# Editing a minibinder against PhoU

The target was the phosphate-specific transport system accessory protein PhoU from Actinomycetes, possibly a single domain of it.

Target sequence: MREIFKQEMQELATGLVTMADHVATAIEKADQSLRERDLQLAEEVIDADDRIDELERQIDDLGISLLARQQPVATDLRIVVSGLRLSATLERMGDLARHVAYVARGRYPEHALTGRMRDVVSEMGAQAVKVGQQVYELLKTHDLSLAAVVEAEDDVLDRLHRESFQVLLDEDESLTRQQVVDAVLLGRYLERFGDHGVSVARRISYLVTGDTANAVHVPMSQDQPGQTSERLG

Starting minibinder: MSEAEQRRLYRALLRMFIDALRNGDDEVSDEALRGVLEQLLIVDPDLLRRLLRAFADGDDEELRRIYEWAKQQ

Folding the sequences together gives this model.
Amino acid sequence: MREIFKQEMQELATGLVTMADHVATAIEKADQSLRERDLQLAEEVIDADDRIDELERQIDDLGISLLARQQPVATDLRIVVSGLRLSATLERMGDLARHVAYVARGRYPEHALTGRMRDVVSEMGAQAVKVGQQVYELLKTHDLSLAAVVEAEDDVLDRLHRESFQVLLDEDESLTRQQVVDAVLLGRYLERFGDHGVSVARRISYLVTGDTANAVHVPMSQDQPGQTSERLG
Amino acid sequence: MSEAEQRRLYRALLRMFIDALRNGDDEVSDEALRGVLEQLLIVDPDLLRRLLRAFADGDDEELRRIYEWAKQQ
Repeated sequence: MREIFKQEMQELATGLVTMADHVATAIEKADQSLRERDLQLAEEVIDADDRIDELERQIDDLGISLLARQQPVATDLRIVVSGLRLSATLERMGDLARHVAYVARGRYPEHALTGRMRDVVSEMGAQAVKVGQQVYELLKTHDLSLAAVVEAEDDVLDRLHRESFQVLLDEDESLTRQQVVDAVLLGRYLERFGDHGVSVARRISYLVTGDTANAVHVPMSQDQPGQTSERLG
Repeated sequence: MSEAEQRRLYRALLRMFIDALRNGDDEVSDEALRGVLEQLLIVDPDLLRRLLRAFADGDDEELRRIYEWAKQQ
């Protein structure tokens, strides 16, 4: 039983890292497909989302098995519950990347956006790609200083998202209805992607430290020992 | 569909749009959000401008007023 538990916990951790790799790849390709009008990349993102969904299902099954058969307590329970929540968050991030790719595919061979609106959405895309790469590295390393960086940049996509609405207002007579729709949806997808990335960082900080209240202000060592006392976020 | 039924549908869609953008609510499908936005662009572009300005400015009070107006109808 102890041997099976350790094996299943390792499978959980490996599955999450693999999911995050797919998510980081998905947002990178989705952003590139939009910027470069690359139909093939857009199709690759859309087709690859099935893999992210399958990984989530495998992690869910594994987490249920861990909870039902191993009856984890304290730190181990915290790890399994966090793993299930991380899996759901990563699946949402993959789905948001897929929707960016849908816009790119739907407008091919045209650019979805032009002018100032394209510039703002490109900045949002670059930040989302950065977040996806940081989430992947964070899940590999549990680096609390990286988690603190991700959380500290929480407002970047929110500010850009608000700026995108200002550009829509400034440019409204020069934009087509399709461009307005695409700008609003792309802004939402990219902001939500970043917000989910911050949620990942907070969850990792909770997992390592057991203290969600301090995750933004205090970098924690990755070698922090497991805790026997209960901490609820 | 009667005019009264059309107004009720429009206002329900308006509330869904505000919820989707304000709260990051994933319960609203992307196809529903696209449809609401397309309807607002056709039917009431001035209201859409008010919403975009309220979002741009972080004017939560204005968003709340529009939401409550739509809720009461």

Every structure and outcome described here was computed, and none comes from a binding experiment.

## L to V at position 52

The first candidate changed L to V at position 52, in the binder's third helix, where leucine lay against target F165, L168 and L169. Predicted binding was reduced, and no reliable pose emerged. Valine was probably too short to reach across this hydrophobic patch.

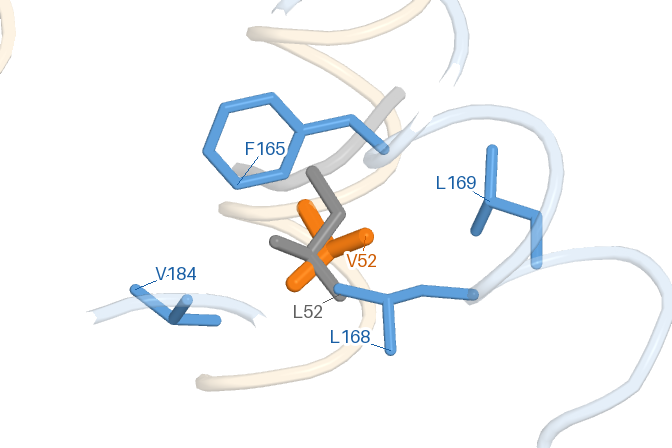
L to V at position 52 near target F165, L168 and L169, with the old side chain gray, the new one orange and target residues blue. Dashes in these pictures mark polar contacts in a single prediction; the text counts only contacts that most of the models share.

## L to F at position 37 and A to F at position 56

Binder L37, in the second helix, touched target V181 and V184, while binder A56, in the third, touched F165 and Q166. With phenylalanine at both, the candidate ranked far lower and could not be placed confidently. Either ring may have crowded the interface.

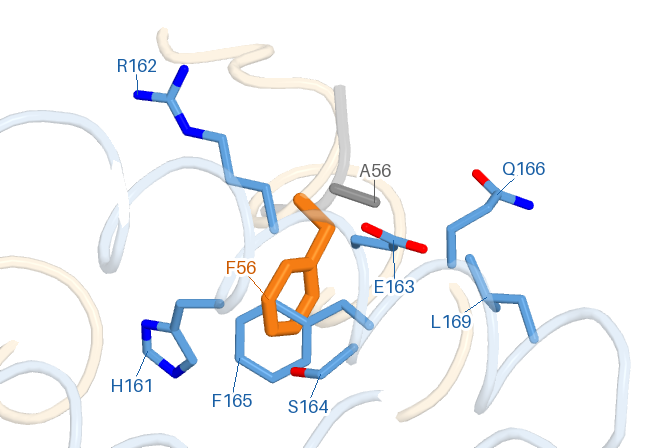
A to F at position 56, overlaid on the earlier design's pose, near target F165 and Q166.

## L to D at position 33

In the binder's second helix, L33 rested on target L185 and R188. The aspartate version was expected to be a weaker binder, and its pose was uncertain. Despite the nearby arginine, burying a charge against L185 was probably costly.

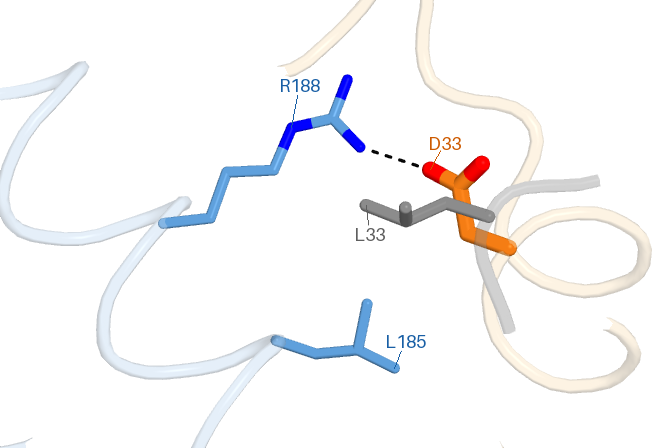
L to D at position 33, with target L185 and R188.

## R to F at position 34

Neighbouring binder R34 touched target V181 and L185 and formed a salt bridge with D182, although it also lay near positively charged R107. Phenylalanine greatly reduced predicted binding and left no dependable pose. Arginine's flexible stem and charged tip may have suited this mixed surface better than a rigid ring.

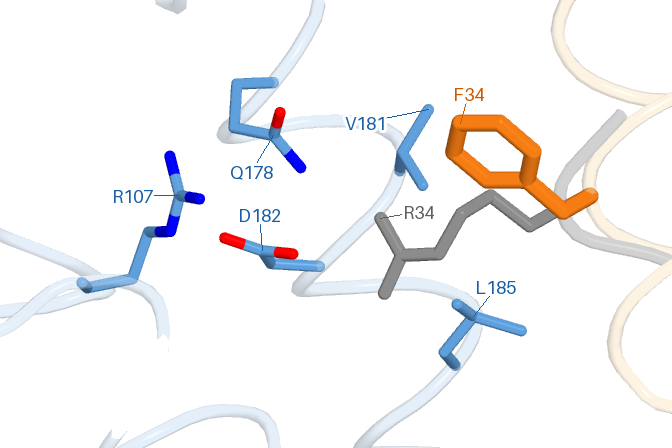
R to F at position 34, with target R107, V181, D182 and L185.

## D to E at position 26 and L to R at position 33

Binder D26, in the loop after the first helix, formed salt bridges with target R92 and R188, and binder L33 covered L185 and R188. Replacing both gave a much lower-ranking candidate with no settled pose. The new arginine might have repelled target R188, but the longer acid could also have contributed.

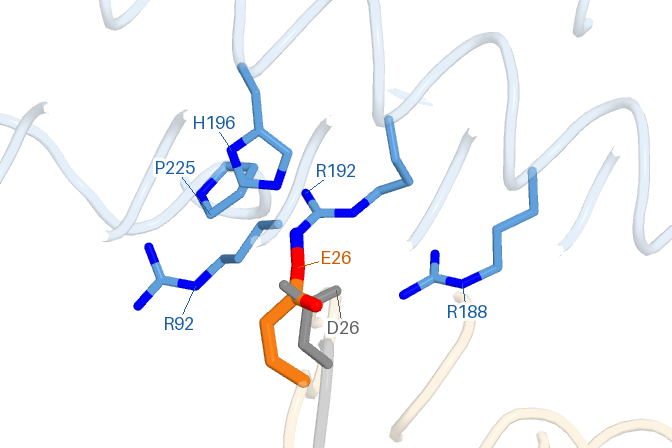
D to E at position 26, with target R92, R188 and R192.

## L to F at position 52

This candidate put an aromatic ring where binder L52 met target F165, L168 and L169. Predicted binding improved, making it the best design so far. F52 kept those partners and also reached target V180 and V184. Together with the valine result, this suggested a hydrophobic hollow that rewarded fuller occupation.

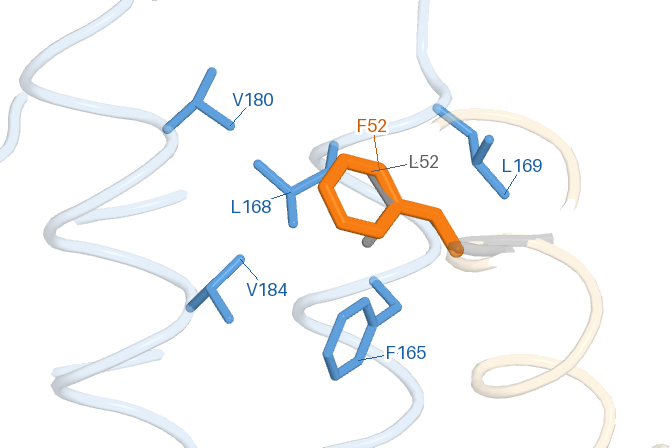
L to F at position 52, with target F165, L168, L169, V180 and V184.

## L to V at position 37

Binder L37, lying on target V181 and V184, was shortened to valine. Predicted binding was essentially unchanged, and the edit was not kept. V37 still touched both, and binder L21 picked up target F165. A smaller aliphatic group apparently sufficed here.

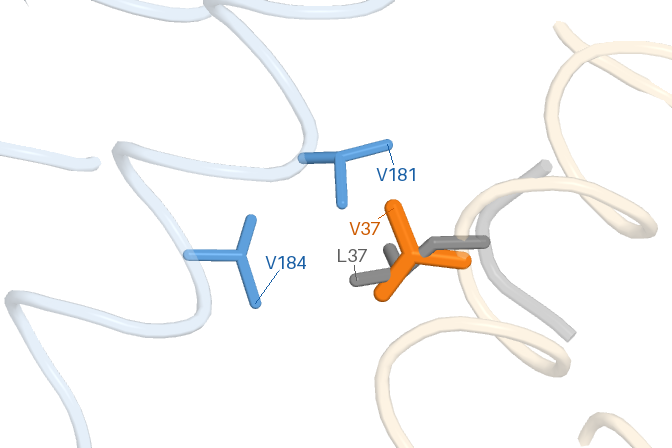
L to V at position 37, with target V181 and V184.

## N to Y at position 23 and G to K at position 24

Binder N23, ending the first helix, had no persistent target contact, while G24 in the following loop made a backbone hydrogen bond to target R192. The double edit ranked higher and became the best design so far. Y23 also lacked a steady partner. K24 lay against target E191 and R192, forming a salt bridge with the former despite the latter's like charge, and binder D26 lost its bridge to R188. This candidate alone could not show which edit helped.

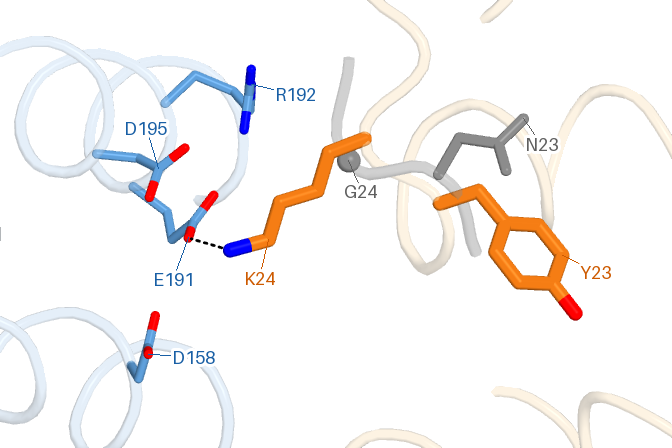
N to Y at position 23 and G to K at position 24, with target D158, E191 and R192.

## F to Q at position 55

Binder F55, in the third helix, leaned on target F165. With glutamine there, the candidate ranked about level and was set aside. Q55 kept the contact, although binder L21 lost touch with target R188. An aromatic ring seemed dispensable at this stage.

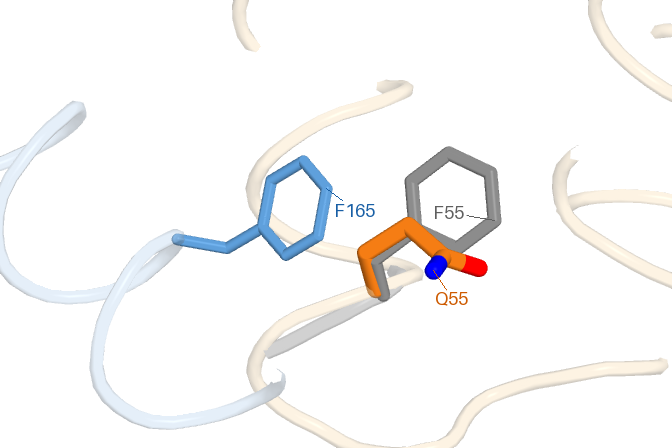
F to Q at position 55, with target F165.

## A to D at position 56

Binder A56 sat against target F165 and Q166. An aspartate was expected to make a far weaker binder. D56 touched the same residues, and binder D30 regained a salt bridge with target R188, so the contacts did not explain the drop. Possibly this spot tolerated little extra bulk or buried charge.

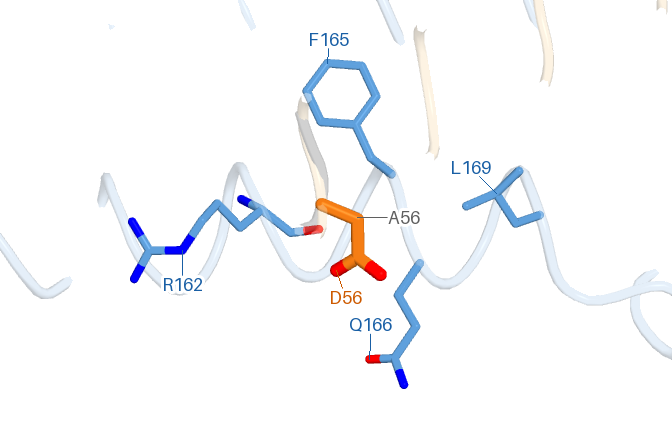
A to D at position 56, with target F165 and Q166.

## L to Q at position 33 and L to I at position 37

These binder leucines covered target L185 and R188, and V181 and V184, respectively. Editing both left predicted binding about the same, and neither edit was retained. Both new residues kept their partners, and Q33 added a hydrogen bond to target R188. Position 33 thus seemed to accept a neutral polar group more readily than a charge.

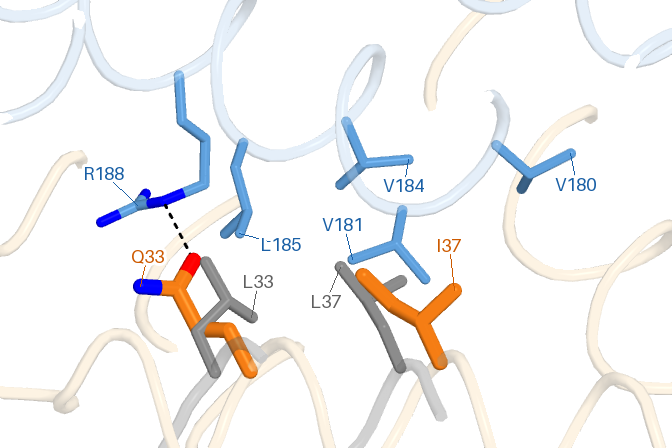
L to Q at position 33 and L to I at position 37, with target V181, V184, L185 and R188.

## L to I at position 21

Binder L21, in the first helix, had contacted target V184 and R188. The isoleucine candidate was expected to be a stronger binder and took over as the best design so far. I21 lay against target F165 and R188. Binder F55 reached H161 and D30 bridged to R188, although A20 lost its backbone hydrogen bond to R188 and R22 neared positively charged R162. The differently branched side chain may have reseated the binder more snugly.

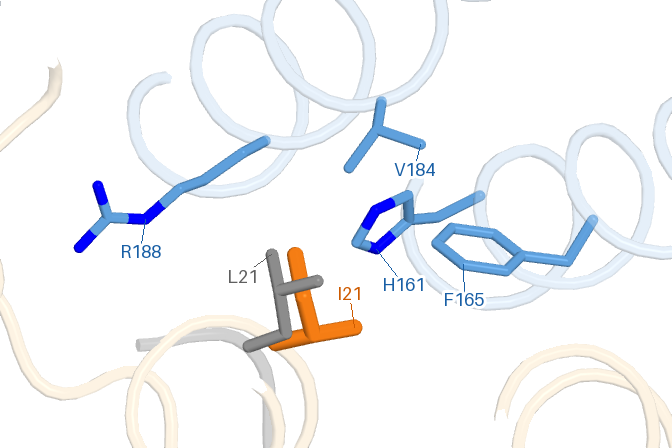
L to I at position 21, with target F165, V184 and R188.

## L to F at position 41

Late in the second helix, binder L41 met target R177 and V180. Phenylalanine made no appreciable difference to predicted binding and was not adopted. The ring found only the same partners, suggesting room for bulk but little to gain from it.

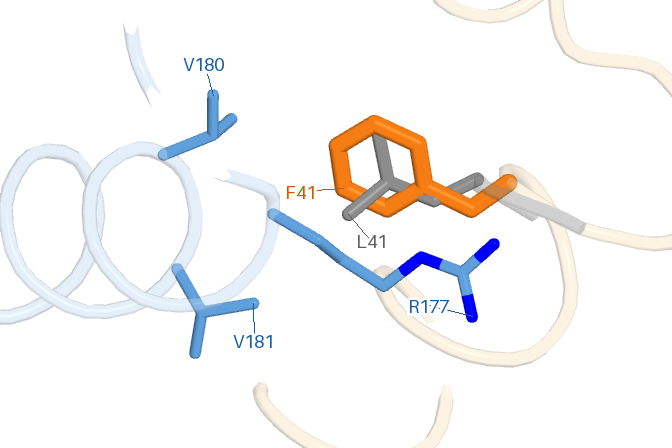
L to F at position 41, with target R177 and V180.

## R to V at position 53 and F to L at position 55

Binder R53 touched target L169. Binder F55 now spanned H161, R162 and F165, with a backbone hydrogen bond to R162. Shrinking both lowered the ranking. V53 still met L169, but L55 retained only F165. Lost coverage might explain the result, though glutamine at 55 had been tolerated earlier and the valine could equally have been responsible.

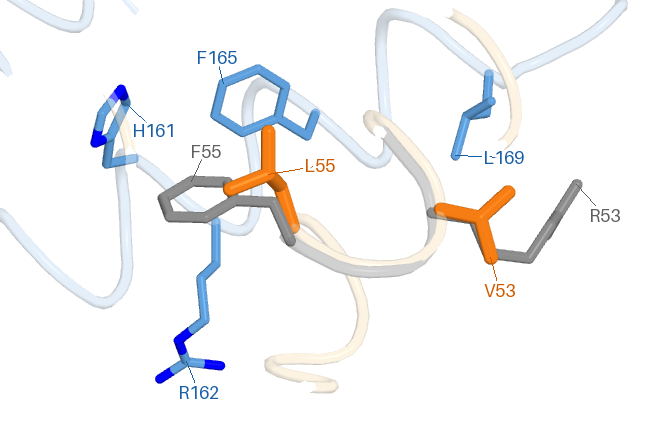
R to V at position 53 and F to L at position 55, with target H161, R162, F165 and L169.

## K to G at position 24

This edit restored glycine where binder K24 lay against target E191 and R192, salt-bridged to E191. The ranking hardly moved, so lysine stayed. G24 recovered its backbone hydrogen bond to R192, and binder A20 its bond to R188, perhaps offsetting the lost bridge. This hinted that binder Y23 had mattered in the earlier pair, although position 21 had since changed.

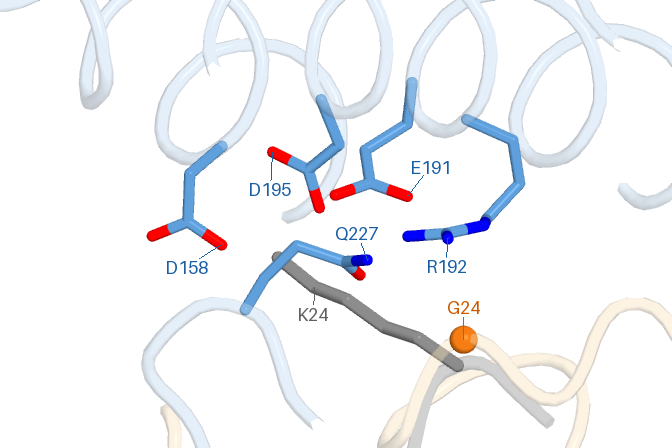
K to G at position 24, with target E191 and R192.

## R to D at position 22

Binder R22, in the first helix, sat near the like charge of target R162. Reversing its charge reduced predicted binding. D22 formed no salt bridge or other lasting target contact. The contacts gave no explanation, but arginine may have supported the binder's own helix better.

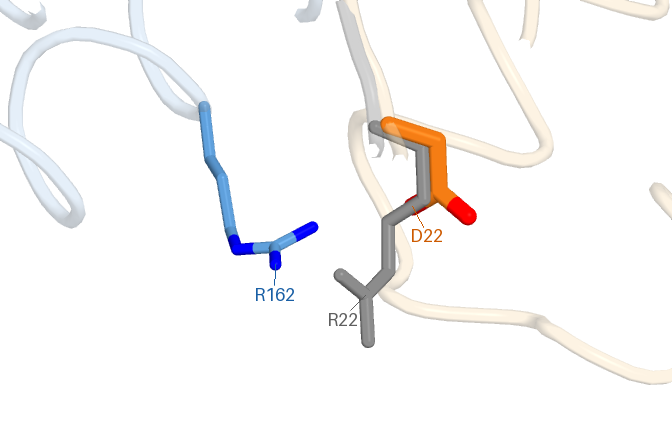
R to D at position 22, with target R162.

## D to S at position 30

Early in the second helix, binder D30 touched target H99 and Y189, hydrogen-bonded to H99 and formed a salt bridge with R188. The serine candidate ranked higher and became the best design so far. S30 touched and hydrogen-bonded to Y189. Binder D25 gained a salt bridge with target R231, and binder Y67 reached L232. A small neutral hydroxyl may have been easier to bury than a carboxylate, and the added contacts with the target's tail may also have helped.

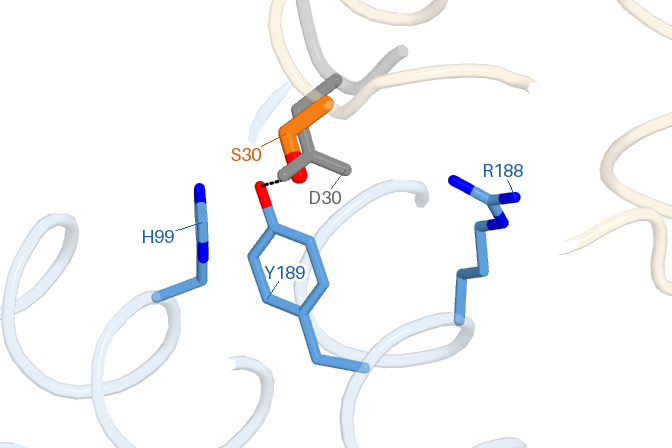
D to S at position 30, with target H99, R188 and Y189.

## R to F at position 22

Binder R22, still close to target R162, was exchanged for an uncharged ring. This candidate was expected to be a weaker binder. F22 reached target F165, and new contacts appeared elsewhere, but binder D25 lost R231 and S30 lost its hydrogen bond to Y189. Since aspartate had also ranked lower, arginine may have helped position the neighbouring loop.

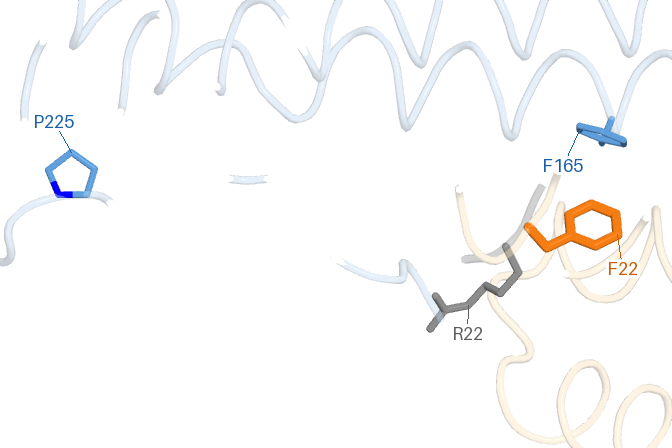
R to F at position 22, with target F165 and P225.

## The best design and what PhoU wants

The best design overall carried five edits: L to I at position 21, N to Y at position 23, G to K at position 24, D to S at position 30 and L to F at position 52. It ranked far higher than the start and had a confidently predicted interface, in which binder Y23 lay against target R231.

Final sequence: MSEAEQRRLYRALLRMFIDAIRYKDDEVSSEALRGVLEQLLIVDPDLLRRLFRAFADGDDEELRRIYEWAKQQ

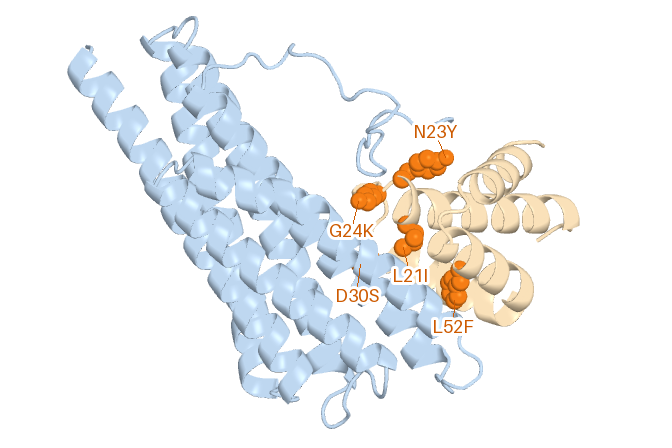
The final complex, with the target pale blue, the binder pale orange and side chains that differ from the start as orange spheres.

The predictions favored filling the target's hydrophobic patch of F165, L168, L169, V180 and V184 with phenylalanine at binder position 52, supported by isoleucine at 21. Along the target helix bearing V181 and L185, they accepted L, V or I at binder position 37, L or F at 41, and uncharged L or Q at 33. Arginine was preferred at 34, and alanine at 56.

On the polar side, the predictions favored serine at binder position 30, facing target Y189, and the pairing of Y23 with K24, although the lysine was dispensable. Binder D25 and D26 complemented target R231 and R192 in the final model, but neither was tested alone.

The predictions argued against valine at binder position 52, charge at 33, an acid at 56, and phenylalanine at 34. They also favored keeping binder R22, despite its apparent repulsion with target R162.